# Fitting a minibinder to a PaaI family thioesterase

The target is a PaaI family thioesterase from Hyphomicrobiales, possibly one domain of a larger protein. The binding site spans a helix bearing acidic side chains, the strands beside it and nearby loops.

Target sequence: MSDRKTGLKWGADEILAFLERDFPQVFRNGQSYAIERLEPKGVSVRLIAGEAQLRPGGTVSGPTMMELVDLAMYMMLLARHGDAARLCVTTNFSISFLRKPPPGDIVVDLELIKHGRALSVGDARVHAAGREMLVAHGECTYHMVSDSATQSR

The starting design, a helical minibinder of 88 residues: SVEKLAKNYREKQLRDLELAKQLLLQFVRRAMREAGDEELAEKLKKEIEKEAKKVDPKDEKAVKKLFEKFQKKIIKAYKKAMKKKKRR

Structure prediction before any mutation:
């Protein structure tokens, strides 16, 4: 389905298929992701951690949560811009780890707080699936890459 | 590999119809791309979507059964495609 009414160029299936084809390294540790909410200015992404990412007791590490936040921001820009966001890059990232996550899947709820022509800023709230208590809070900034990549036809 | 990906799925992920469907679609695409048969990936994707529409989202046993059925079908198709690839 086209997302013209929502202002989105790609839906969840297109985003995931693109990552699997063009950026398989995001799945390198056997993890999977599901997009549970996709809106013009927000996305919710569930991490199903790979066996190599789990500590004894089934908990997800801080670096893994950082990766999830960064990927969710990338997915948000892919949803808005499609292929034009392919080469966008993180230029700022901060995160506070508020609580140790319980075992199980982790979800990030990311909202765009700025979405300009070249710069976007996302606010990220990380929690365990099925829980509302935050385990981490972050902010990331992405920039669209130069026109040379988009001019390659 | 496909076998490692299959081992990473958990019983909790299999109880939600939409989650199970998204995971199956990702699994078929990754398996068939590795085997070099993305056309079969599209056929299996359509079949998964069709069968998922018949499942009551609140029937957790049916959701699990749907996932297990297609997981086995994808693994079987993958192994067959990989054998053809090696024989050449």
């Amino acid at each position: 389905m086209s997302d013209r009414k929502t202002g989105l160029k790609w839906g969840a299936d297109e985003i995931l298929a693109f990552l699997e084809r063009d950026f398989p390294q995001v799945f390198r540790n056997g993890q999977s992701y599901a997009i549970e909410r996709l809106e013009p200015k927000g996305v919710s992404v569930r991490l199903i951690a790979g066996e190599a990412q789990l500590r004894p007791g089934g908990t997800v590490s801080g670096p893994t949560m950082m990766e999830l936040v960064d990927l969710a921001m990338y997915m948000m820009l892919l949803a808005r811009h499609g292929d034009a966001a392919r080469l966008c890059v993180t230029t700022n990232f901060s995160i506070s780890f508020l609580r140790k996550p319980p075992p199980g899947d982790i979800v990030v709820d990311l909202e765009l707080i700025k979405h300009g022509r070249a710069l976007s800023v996302g606010d990220a709230r990380v929690h365990a699936a099925g829980r509302e208590m935050l385990v981490a809070h972050g902010e990331c900034t992405y920039h669209m890459v130069s026109d040379s990549a988009t001019q390659s036809r | 590999s496909v076998e490692k990906l299959a081992k990473n799925y958990r019983e909790k992920q299999l109880r939600d119809l939409e989650l199970a469907k998204q995971l199956l679609l990702q699994f078929v695409r990754r398996a068939m791309r590795e085997a070099g048969d993305e056309e079969l990936a599209e056929k299996l994707k359509k079949e998964i979507e069709k069968e998922a529409k018949k499942v009551d989202p609140k029937d957790e046993k049916a959701v699990k059964k749907l996932f297990e059925k297609f997981q086995k079908k994808i693994i079987k198709a993958y192994k067959k495609a990989m054998k053809k690839k090696k024989r050449r």

All structures and changes in binding here come from computation, not measurement.

The binder's second helix supplies most of the starting interface. Its Gln22 and Gln26 hydrogen bond to the backbone of a target strand, while its Arg29, Arg30 and Arg33 gather around target Glu20. Each step mutates the best design so far.

## The strands and the edge of the acidic helix

Do Y9S and L25N leave binding intact? Binder Tyr9, in the first helix, only grazes target Ser32, and Leu25, in the second, only grazes target Asp13. No, predicted binding is severely impaired, and the binder can no longer be placed reliably. Such light contacts don't explain the loss, and neither mutation can be singled out.

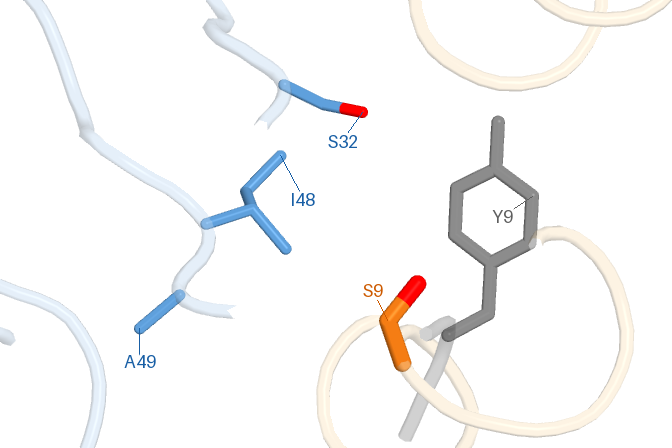
Y9S near target Ser32, Ile48 and Ala49, with the old side chain gray, the new one orange and target residues blue. Each close-up shows one of several predicted models, with close polar atoms joined by dashes; the discussion ignores those that don't recur across predictions.

How is binding affected by L19I, where the second helix's Leu19 rests against target Arg46? It isn't, really, according to the prediction. Isoleucine reaches target Ala34 and Glu36 as well as Arg46, but binder Arg30 loses touch with target Phe27, perhaps offsetting the gain. The starting design stays.

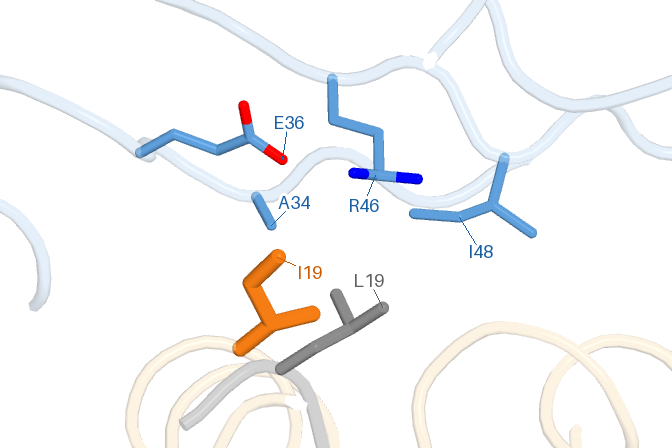
L19I beside target Ala34, Glu36, Arg46 and Ile48.

Would L19I together with K21R disrupt binding? Leu19 leans on target Arg46, while Lys21, on the same helix, has no lasting partner. No, the pair enhances predicted binding, and both are carried forward.

Ile19 makes the same contacts as in the previous step, and Arg21 forms a salt bridge with target Asp13, replacing those from binder Arg29 and Lys45. Since L19I alone changes little, K21R probably makes the difference. Arginine's broad, charged tip is well suited to holding a carboxylate.

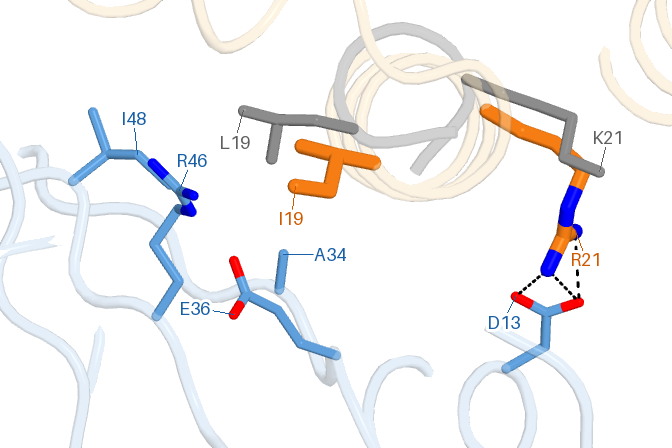
L19I and K21R with target Asp13, Ala34, Glu36 and Arg46.

If we make L5F and I19K, do we lose affinity? Leu5, in the first helix, skims target Gly30, Gln31 and Ser32, and Ile19 lies across target Ala34, Glu36 and Arg46. Yes, predicted affinity falls steeply, leaving no dependable model of the complex. Lysine may be repelled by Arg46, though the bulkier phenylalanine could also be responsible.

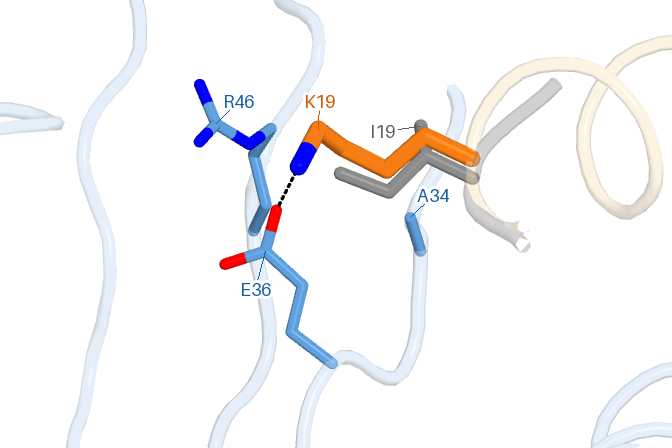
I19K facing target Ala34, Glu36 and Arg46.

## Along the binder's second helix

Do E18I, L25I and Q26E leave binding intact? Glu18 has no regular contact and Leu25 brushes target Asp13, but Gln26 sits against target Leu16 and Glu20 and hydrogen bonds to the backbone of target Tyr33. No, modelled binding is greatly impaired, and no convincing docked arrangement emerges. A new negative charge beside Glu20 is a plausible cause, though the three mutations can't be separated.

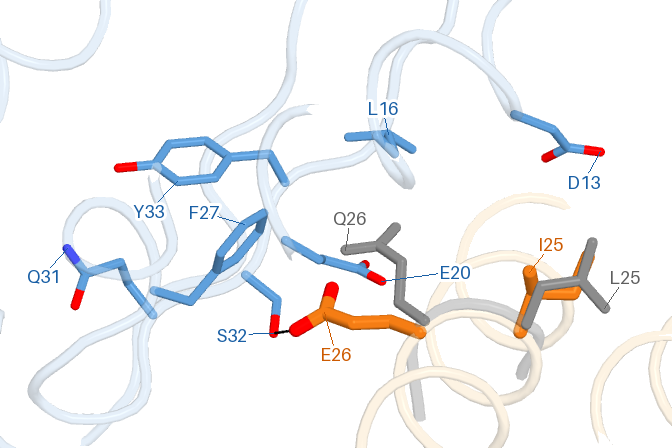
Q26E and L25I near target Asp13, Leu16, Glu20 and Tyr33.

How is binding affected by Q26K alone, which replaces that same glutamine between target Leu16, Glu20 and Tyr33? Very negatively, the prediction says, and the binder's placement becomes uncertain. Lysine might seem a natural partner for Glu20, but this spot may be too enclosed for a long, charged side chain.

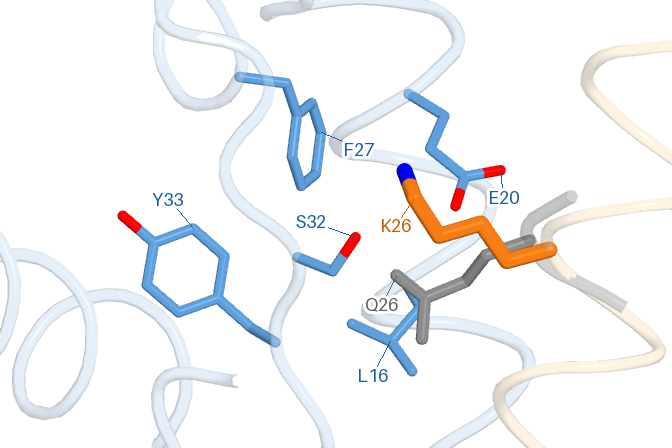
Q26K among target Leu16, Glu20, Phe27 and Tyr33.

Would E18Y disrupt binding, given that binder Glu18 holds on to nothing in the target? Yes, binding is predicted to weaken, and no clear bound position is found. The contacts offer no explanation.

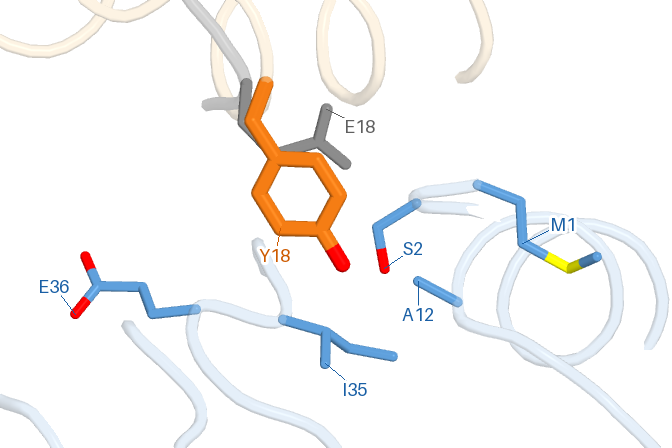
E18Y with target Met1, Ser2, Ala12, Ile35 and Glu36.

## Charges facing the acidic helix

If we make R29E, do we lose affinity? Binder Arg29 lies against target Ala17 and Glu20, forming a salt bridge with the latter. Yes, computed affinity drops sharply, and the complex is poorly defined. Reversing the charge probably turns attraction to Glu20 into repulsion.

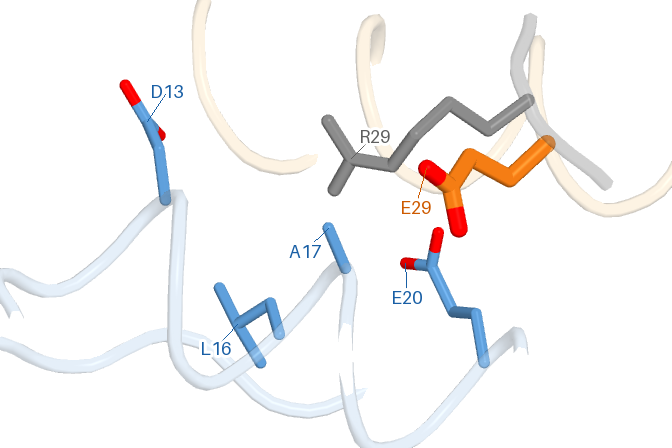
R29E, laid onto the earlier design's pose, near target Asp13, Ala17 and Glu20.

Does R21E, which replaces the arginine paired with target Asp13, leave binding intact? No, it impairs predicted binding, and the binder's position is left in doubt. Two carboxylates would now face each other, so the result fits the idea that the Arg21 salt bridge is useful.

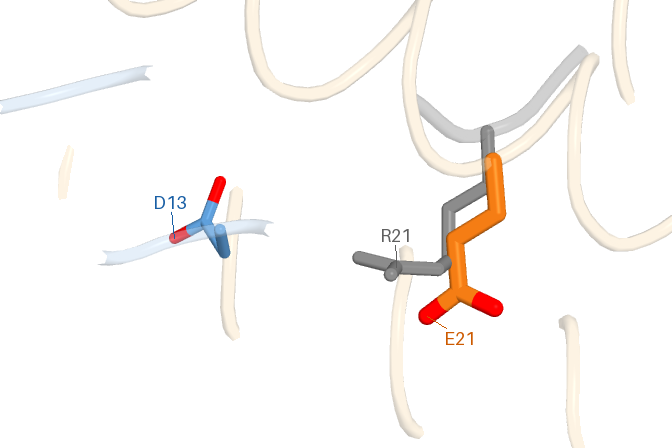
R21E opposite target Asp13.

How is binding affected by E49I, given that Glu49, in the binder's third helix, holds its negative charge close to target Asp13? Hardly at all, in the model. Isoleucine removes the like charge and makes no lasting contact, which suggests that any repulsion is mild. The mutation is not kept.

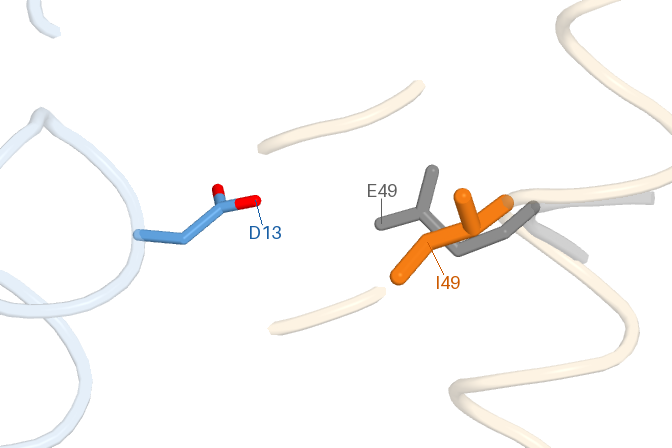
E49I near target Asp13.

## The first two helices and the helix behind them

Would L5Y, N8D and Q22G disrupt binding? In the best design so far, Leu5 skims target Gly30 to Ser32, and Asn8 hydrogen bonds to the backbone of target Ala49. Gln22 nestles against target Leu16 and Ile35 and bonds to the Ile35 backbone. Yes, predicted binding is badly disrupted, with no trustworthy fit to the target. Glycine gives up the glutamine's side-chain contacts and tends to destabilize helices, making it a reasonable suspect, but the other mutations may contribute.

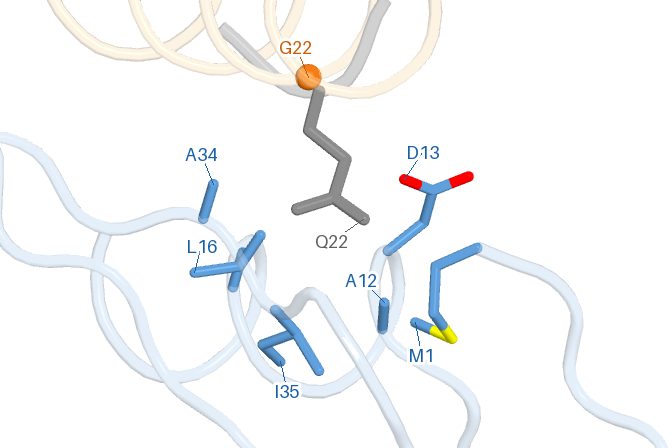
Q22G, laid onto the earlier design's pose, with target Leu16, Ala34 and Ile35.

If we make L5Q, R21S and R29M, do we lose affinity? Leu5 lightly touches target Gly30 to Ser32, while Arg21 and Arg29 pair with target Asp13 and Glu20, respectively. Yes, expected affinity falls a long way, and the bound arrangement is unresolved. Losing both salt bridges is a likely reason, though no mutation is isolated here.

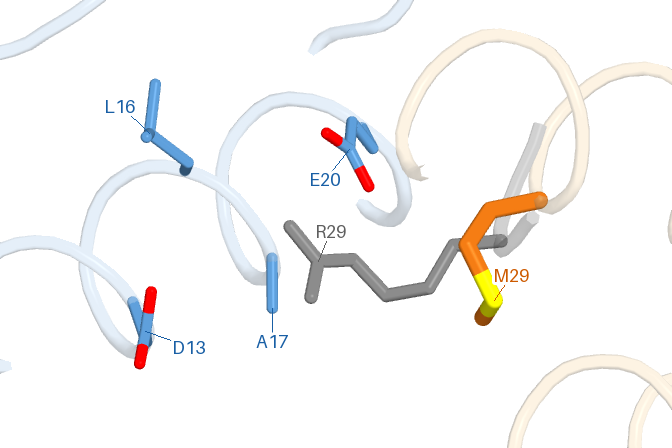
R29M, laid onto the earlier design's pose, beside target Asp13, Ala17 and Glu20.

Does Q26N leave binding intact? It takes one carbon out of the side chain that touches target Leu16 and Glu20 and bonds to the Tyr33 backbone. Yes, and it greatly improves predicted binding, so it joins the best design so far.

Asn26 only brushes target Leu16, Glu20 and Phe27, and the Tyr33 bond is gone. Binder Arg30 now lies against Glu20 and forms a salt bridge with it, while Arg33 bonds to its backbone. Meanwhile, Arg29 loses its own bridge to Glu20, and Asn8 its bond to target Ala49. The shorter, neutral side chain may relieve crowding and let the arginines settle more favorably.

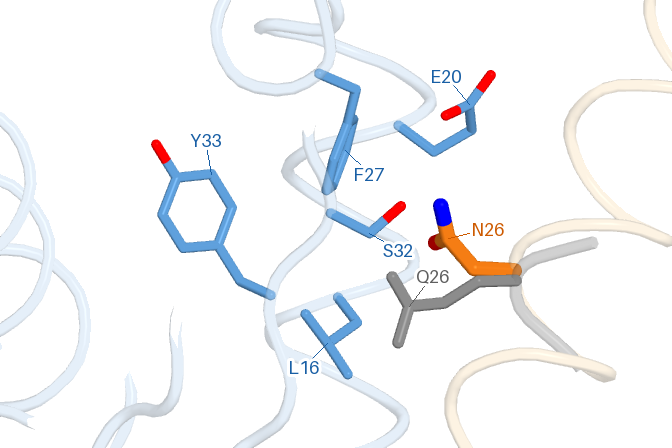
Q26N among target Leu16, Glu20, Phe27 and Tyr33.

How is binding affected by N8F, E11R and Q71I? Asn8 and Glu11, in the first helix, and Gln71, in the fourth, all lack a stable target contact at this point. Positively, by the prediction, and all three are kept. Phe8 lies against target Ile48, Ala49 and Gly50, while Arg11 and Ile71 find no partner. The ring covering that largely nonpolar patch is a plausible explanation, but it is never tested alone.

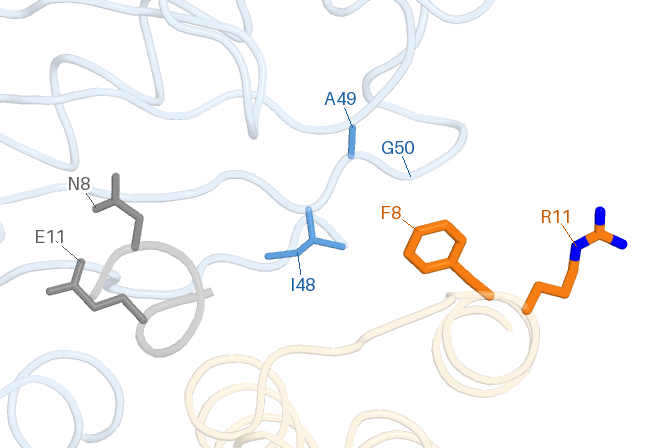
N8F and E11R near target Ile48, Ala49 and Gly50, with the old binder laid onto the new pose.

Would K61E disrupt binding, reversing the charge of a fourth-helix lysine with no target partner? No, modelled binding looks undisturbed. The glutamate is also out of the target's reach, which probably explains the indifference. Lys61 stays.

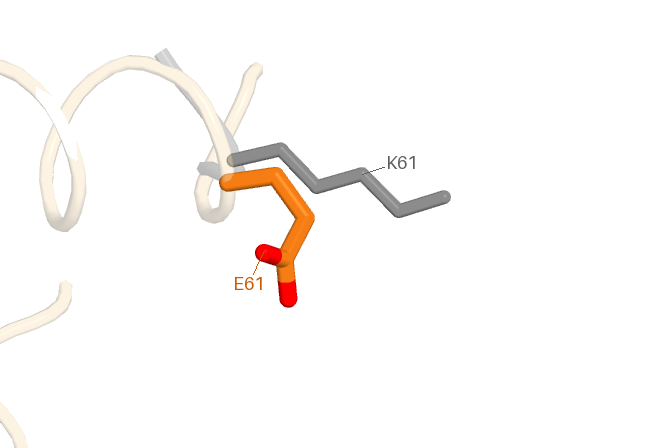
K61E, with no target residue close enough to draw.

## What this target wants from a binder

The best design overall carries N8F, E11R, L19I, K21R, Q26N and Q71I. It is predicted to bind far better than the start, with a confidently modelled interface.

Final sequence: SVEKLAKFYRRKQLRDLEIARQLLLNFVRRAMREAGDEELAEKLKKEIEKEAKKVDPKDEKAVKKLFEKFIKKIIKAYKKAMKKKKRR

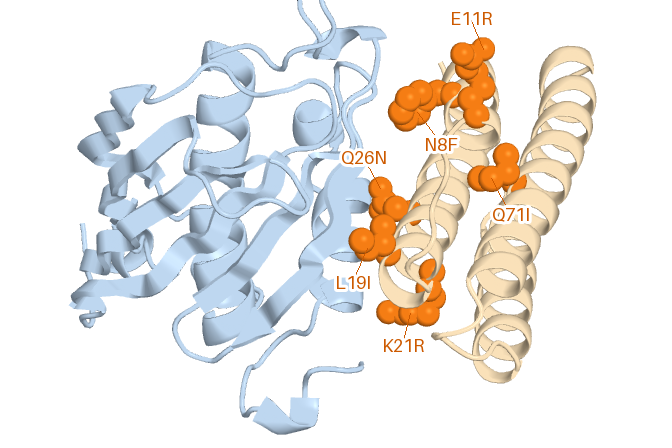
The final complex, with the target pale blue, the binder pale orange and side chains that differ from the start as orange spheres.

The predictions favor positive charge facing the target's acidic helix: binder Arg21 at target Asp13, and binder Arg29, Arg30 and Arg33 around target Glu20. Between them, position 26 does best with a short, neutral asparagine, even at the cost of a hydrogen bond.

Along the strands, the favored design keeps Gln22 bonded to the backbone of target Ile35, and a branched hydrophobic residue at 19, where leucine and isoleucine fare similarly. Binder Phe8, Lys12 and Leu23 surround target Ile48, with Lys12 also pairing with target Asp105, and binder Tyr9 bonds to target Ser32.

The predictions argue against glutamate at binder positions 21 and 29, lysine at 26 and tyrosine at 18. Lysine at 19, glycine at 22 and glutamate at 26 are also suspect, though tried only alongside other mutations. Even light contacts deserve care, since changing Tyr9 and Leu25 together carries a large predicted cost.